Mutations in an antibody Fv modelled against ribosomal protein bS16

The binder covers a surface of β-strands and adjoining loops, bordered by a helix, on the small ribosomal subunit protein bS16 of Deinococcus radiodurans. Exposed hydrophobic side chains lie among charged ones across this face. Every structure and effect described here is computational, with each outcome decided by a predicted interface and none by experiment.

Target sequence: MVKIRLSRFGSAHNPHYRIVVADVRRPRDGGYIESLGHYDPRKTSENFLKIDVERANHWIAQGAQPTDTARRLLRSQGVKISKK

Starting Fv: VH: DVQLQESGPSLVKPSQTLSLTCSVTGDSVSRDYWSWIRKFPGNRLEYMGYVYGSKITGYNPSLKSRISITRDTSKNQYYLDLNSVTTEDTATYYCANLLDDYWGQGTLVTVSA VL: DIVLTQSPATLSVTPGNSVSLSCRASQSIYQFVHWYQQKSHESPRLLIKAASTRLSGIPSRFSGSGSGTDFTLSINSVETEDFGMYFCQQDLMFPPTFGGGTKLEIK

Binder residues carry the prefix H: for the heavy chain or L: for the light chain, and unprefixed residues belong to the target. Numbering is sequential along each chain and follows no antibody scheme. Each step mutates the incumbent, the best design so far, and is compared with it.

In step 1, with H:R31W + H:G58E, the binder is predicted to grip the target far worse. In the starting design, H:Arg31 of CDR-H1 makes a backbone hydrogen bond to Arg25, and H:Gly58 of CDR-H2 grazes Arg55. The variant cannot be placed reliably, so its contacts offer no explanation. The starting design remains the incumbent.

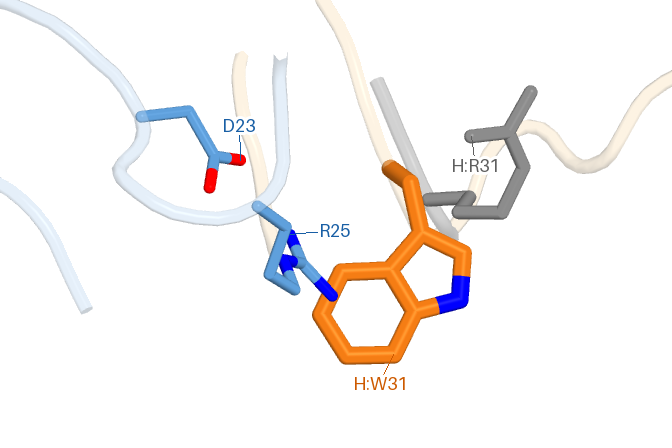
H:R31W near Asp23 and Arg25, overlaid on the incumbent's pose, with the old side chain gray, the new one orange and target residues blue. Each close-up shows one of several predicted models, with close polar atoms joined by dashes; the description keeps to bonds found in a majority of the models.

In step 2, L:M93F + L:P96Q would be expected to improve binding greatly. In CDR-L3, L:Met93 rests against Leu36, Gly37 and Lys50, and phenylalanine keeps these contacts while reaching Asp52. A rigid ring plausibly covers this patch better than flexible methionine. Neither residue at L:96 contacts the target steadily, although replacing proline could contribute by reshaping the loop. L:Gln27 also gains a hydrogen bond to Lys50, while H:Tyr50 loses one to Arg55. Both mutations are carried forward.

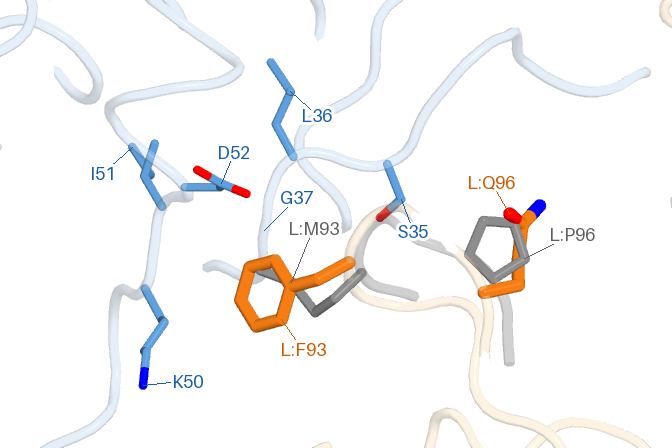
L:M93F + L:P96Q, shown with Leu36, Gly37, Lys50 and Asp52.

The H:I56V + L:Y30Q variant of step 3 is predicted to bind about as well as the incumbent. The shorter valine in CDR-H2 still touches Trp59 but no longer Ile33. In CDR-L1, glutamine gives up the tyrosine's contacts with Asn47 and Lys50, yet stays against His38 and hydrogen-bonds to it. New contacts elsewhere with Tyr32 may help offset the losses. Neither mutation is kept.

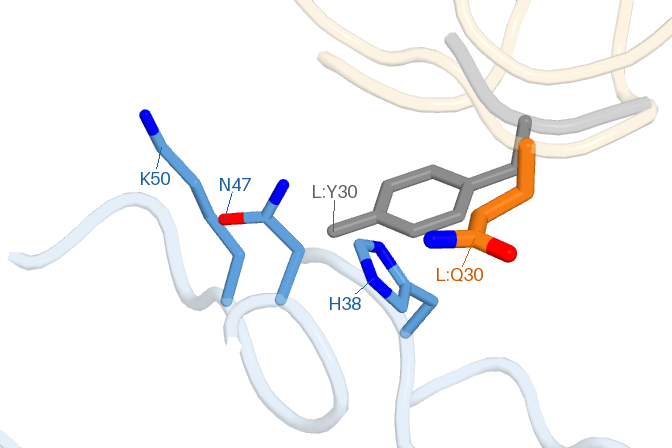
L:Y30Q beside His38, Asn47 and Lys50.

In step 4, with H:D32F + L:F93V, the modelled grip is far worse. The mutations remove the salt bridge from H:Asp32 in CDR-H1 to Arg26 and the ring that spans Leu36, Gly37, Lys50 and Asp52. Valine is probably too short to cover that patch, but no dependable bound structure emerges to test the idea. The incumbent stands.

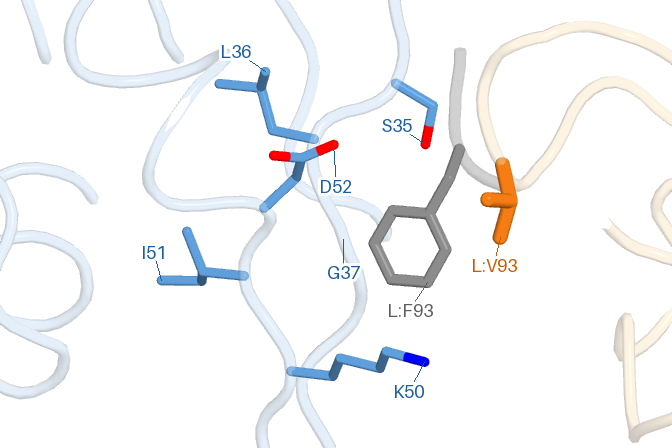
L:F93V with Leu36, Gly37, Lys50 and Asp52.

In step 5, L:Y30I + L:L92T would be expected to compromise binding severely. L:Ile30 lies against Phe9 and His38, abandoning Lys50 and Asn47, including the hydrogen bond to the Asn47 backbone. In CDR-L3, L:Thr92 preserves the backbone hydrogen bond to Ser35 but loses the leucine's packing against Gly37. L:Phe32 also parts from His38. The two β-branched residues may fit this strand poorly, though their effects cannot be separated. Both are discarded.

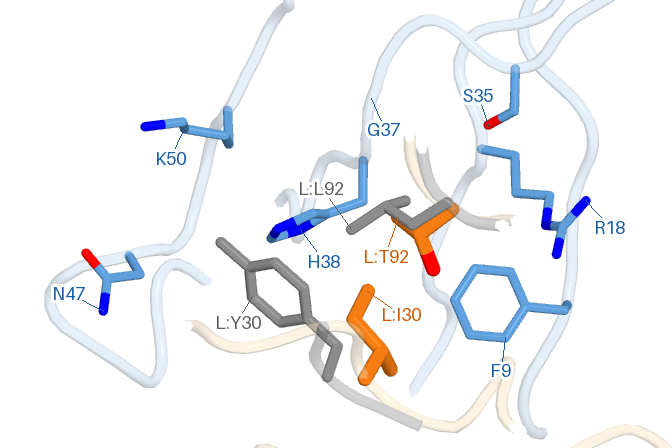
L:Y30I + L:L92T among Phe9, Ser35, Gly37, His38, Asn47 and Lys50.

The L:F32Y + L:D91Y variant of step 6 binds about equally well in the prediction. L:Tyr32 in CDR-L1 retains the ring's contacts with Phe9, Arg18 and His38 and adds a hydrogen bond to His38. L:Tyr91 in CDR-L3 forfeits the aspartate's salt bridge and backbone hydrogen bond to Arg18 and only skims the surface. The added bond, with another from the L:Ser28 backbone to Lys50, may compensate. The incumbent is unchanged.

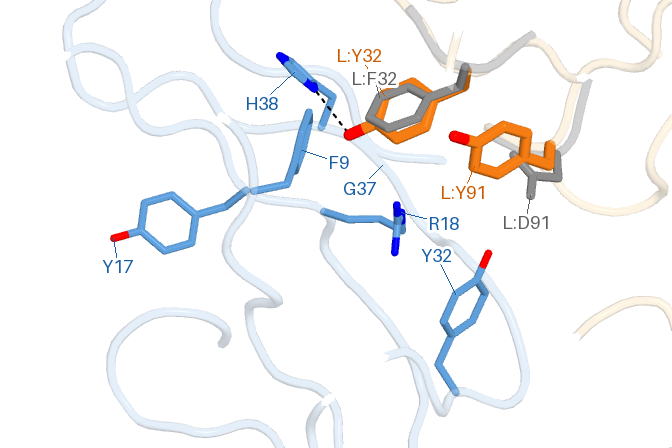
L:F32Y + L:D91Y with target residues Phe9, Arg18, Tyr32 and His38.

In step 7, with H:Y33I + H:G58S, the binder is predicted to grip better. H:Tyr33 in CDR-H1 only brushes the target's Tyr32 and Ile33, whereas isoleucine settles against Ile33. Serine supplies a hydroxyl where glycine has no side chain, and it hydrogen-bonds to both Glu34 and Arg55. The closer hydrophobic fit, the new polar link or both could account for the gain. This variant becomes the incumbent.

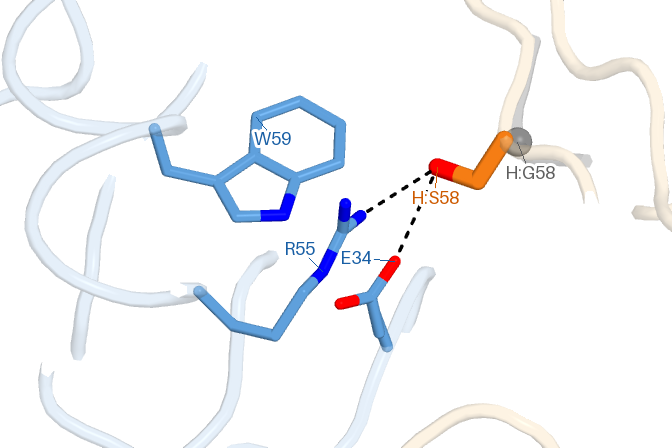
H:G58S near Glu34, Arg55 and Trp59.

In step 8, H:Y52V + L:Y30L would be expected to weaken binding. Valine in CDR-H2 keeps contact with Ile33 but loses the tyrosine's packing and hydrogen bond with Asp23. L:Leu30 stays on His38 and trades Asn47 and Lys50 for Phe9, much as isoleucine does. H:Ser58 also loses its bond to Glu34. The added nonpolar contacts apparently do not repay these losses, and the variant is set aside.

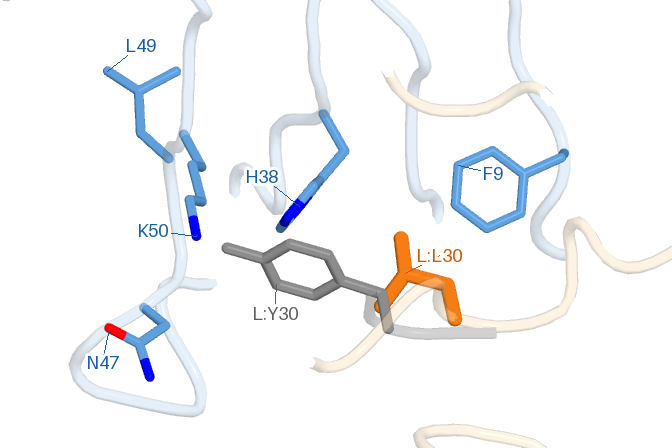
L:Y30L with Phe9, His38, Asn47 and Lys50.

The L:Y30I + L:D91E + L:L92P variant of step 9 is computed to bind far worse. L:Ile30 touches only His38. L:Glu91 maintains the salt bridge to Arg18 and adds contacts with Tyr32, although the backbone bond to Arg18 disappears. Proline, which has no amide hydrogen and restricts the backbone, loses the bond to Ser35 and the packing against Gly37 and His38. Disrupted pairing with this strand is one plausible cause, and none of the three is retained.

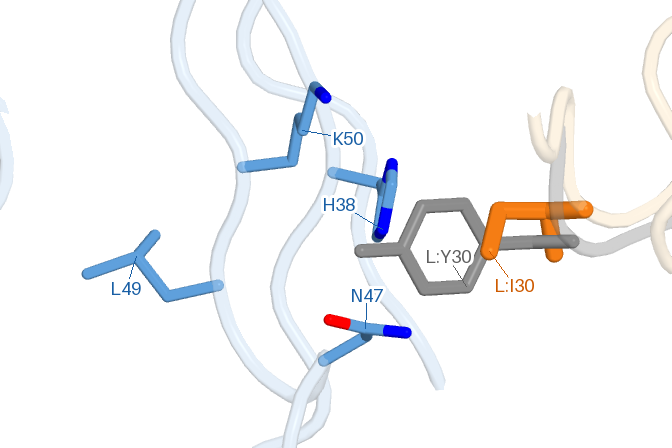
L:Y30I alongside His38, Asn47, Leu49 and Lys50.

In step 10, with H:Y52S + L:D91N + L:F93T, the predicted grip is far worse. The variant lacks the tyrosine that bonds to Asp23, the charge that pairs with Arg18 and the ring that lies over Leu36 and Lys50. Its position on the target is too uncertain to show which loss matters most. The incumbent is retained.

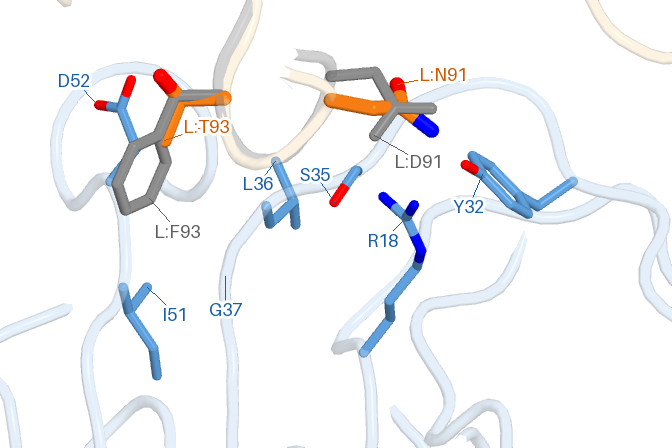
L:D91N + L:F93T overlaid on the incumbent's pose, with Arg18, Tyr32, Leu36, Gly37 and Asp52.

In step 11, L:F32D + L:F93Y would be expected to impair binding greatly. L:Asp32 forms a salt bridge with Arg18 but surrenders the ring's contacts with Phe9 and His38. L:Tyr93 keeps Lys50 and hydrogen-bonds to His38 while leaving Leu36, Gly37 and Asp52. The binder shifts on the target, and L:Tyr30 loses Asn47. The new polar bonds seem a poor exchange for aromatic packing here, and the pair is dropped.

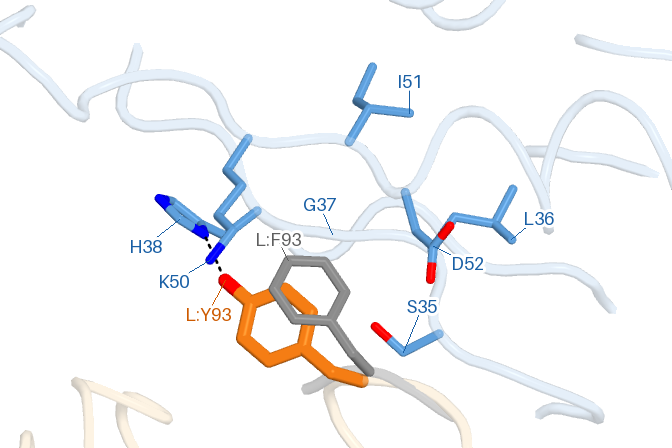
L:F93Y with Leu36, Gly37, His38, Lys50 and Asp52.

The H:D32N + H:I33R + H:Y52H variant of step 12 is predicted to bind better. H:Arg33 still lies against the target's Ile33 and now hydrogen-bonds to its backbone, a dual role suited to arginine's aliphatic stem and polar tip. H:Asn32 loses the Arg26 salt bridge and has no lasting contact, while H:His52 keeps Ile33 but releases Asp23. Across the interface, L:Ser28 and L:Tyr30 gain hydrogen bonds to Asn47. The new bonds may outweigh those lost, and all three mutations are carried forward.

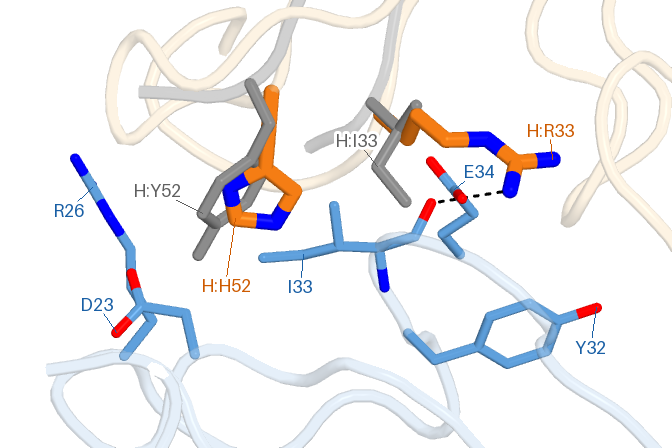
H:I33R + H:Y52H with target residues Asp23, Arg26, Tyr32, Ile33 and Glu34.

In step 13, with H:N32Y + L:L92Y, the binder is modelled as gripping worse. H:Tyr32 reaches Arg26, and L:Tyr92 keeps the leucine's contacts while adding packing against Lys50 and a hydrogen bond to His38. However, L:Tyr30 loses its hold on Asn47 and bonds to His16. The larger ring at L:92 may displace it, so that local gains come at a neighbour's expense. The incumbent stays.

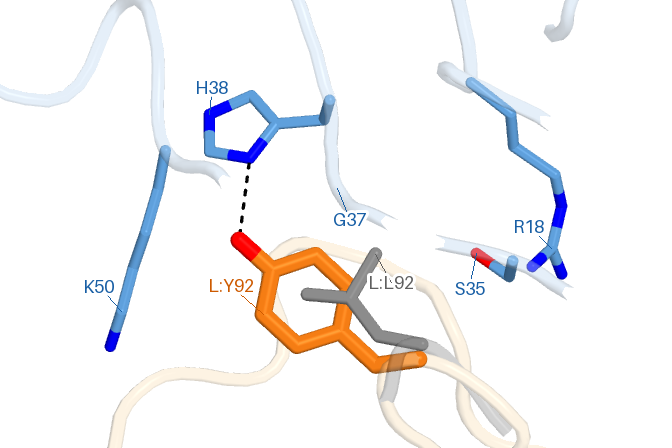
L:L92Y near Arg18, Ser35, Gly37, His38 and Lys50.

In step 14, H:R33Y + L:F93M would be expected to compromise binding badly. Both restore starting residues. Tyrosine touches Ile33 without the arginine's bond to its backbone, and methionine keeps Lys50 and Asp52 but misses Leu36. The recently gained bonds to Asn47 also vanish. Renewed links from H:His52 to Asp23 and from H:Asp100 to Arg26 appear unable to make up the difference, and neither reversion is kept.

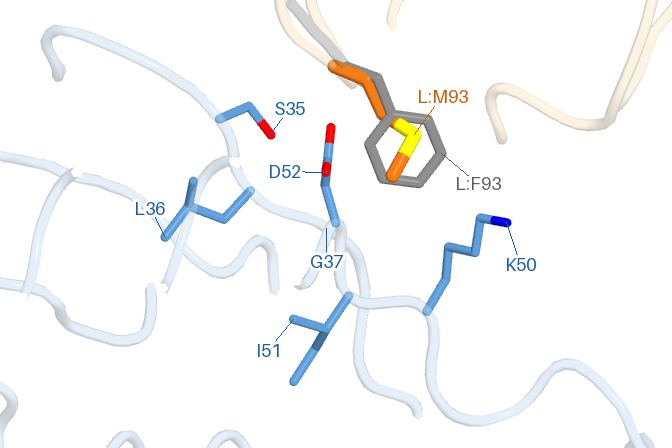
L:F93M beside Leu36, Gly37, Lys50 and Asp52.

The L:Q31F + L:F94Q variant of step 15 is computed to bind far worse. In CDR-L1, the residue at L:31 exchanges contact with Phe9 for His16. In CDR-L3, L:Gln94 still touches Glu34, but H:Ser58 loses its bonds to Glu34 and Arg55, and L:Ser28 its bond to Asn47. The L:Phe94 ring may help position the polar network around Glu34, although the paired change leaves this uncertain. The variant is not adopted.

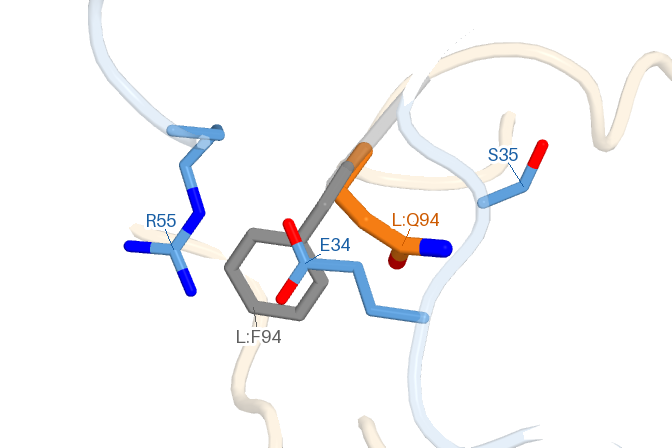
L:F94Q with Glu34, Ser35 and Arg55.

In step 16, with H:S30W + L:D91Q, the binder is predicted to grip far worse. Tryptophan in CDR-H1 turns a glancing contact with Arg26 into packing and a backbone hydrogen bond. Neutral L:Gln91 loses both the salt bridge and the backbone bond to Arg18, and L:Leu92 slips off His38. Releasing Arg18 without the nearby compensation seen in step 6 may explain the decline, though the bulky tryptophan could contribute. The incumbent holds.

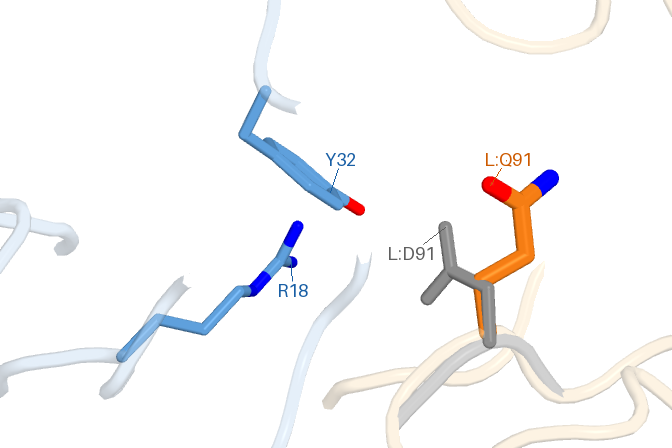
L:D91Q near target residues Arg18 and Tyr32.

The best design overall is that of step 12, which is predicted to bind far better than the starting Fv and has a confidently modelled interface. It differs from the start by H:D32N + H:Y33R + H:Y52H + H:G58S + L:M93F + L:P96Q.

Final Fv: VH: DVQLQESGPSLVKPSQTLSLTCSVTGDSVSRNRWSWIRKFPGNRLEYMGYVHGSKITSYNPSLKSRISITRDTSKNQYYLDLNSVTTEDTATYYCANLLDDYWGQGTLVTVSA VL: DIVLTQSPATLSVTPGNSVSLSCRASQSIYQFVHWYQQKSHESPRLLIKAASTRLSGIPSRFSGSGSGTDFTLSINSVETEDFGMYFCQQDLFFPQTFGGGTKLEIK

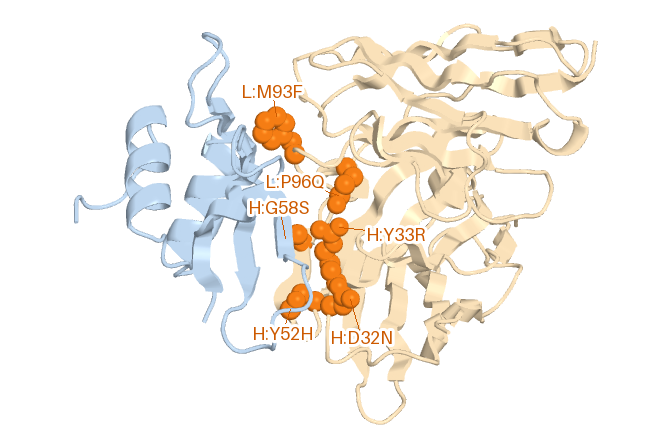
The whole final complex, with the target pale blue, the binder pale orange and the side chains that differ from the start as orange spheres.

The predictions favor a binder that follows the target strand from Ile33 to His38 with both close packing and hydrogen bonds. Because every step combines mutations, the preferences at single positions are inferences. On the heavy chain, they point to arginine at H:33 to engage Ile33 and its backbone, and a small hydroxyl side chain at H:58 to link Glu34 and Arg55. Rings at H:50 and H:52 and an aliphatic residue at H:56 cover the Ile33 and Trp59 patch, while the bonds to Asp23 and Arg26 appear dispensable.

On the light chain, the predictions favor phenylalanine at L:93 over Leu36, Lys50 and Asp52, and leucine at L:92 with its backbone bonded to Ser35. They also favor aromatic rings at L:32, against Arg18 and His38, and at L:94, against Glu34. Tyrosine suits L:30, where it reaches Asn47, and aspartate suits L:91, opposite Arg18, although each is replaced without net loss in one variant that gains a hydrogen bond to His38. The changes to avoid are those found only in variants with weaker predicted binding, notably aliphatic residues at L:30, threonine, proline or tyrosine at L:92, loss of the ring at L:32 or L:94, and every tested replacement of L:Phe93.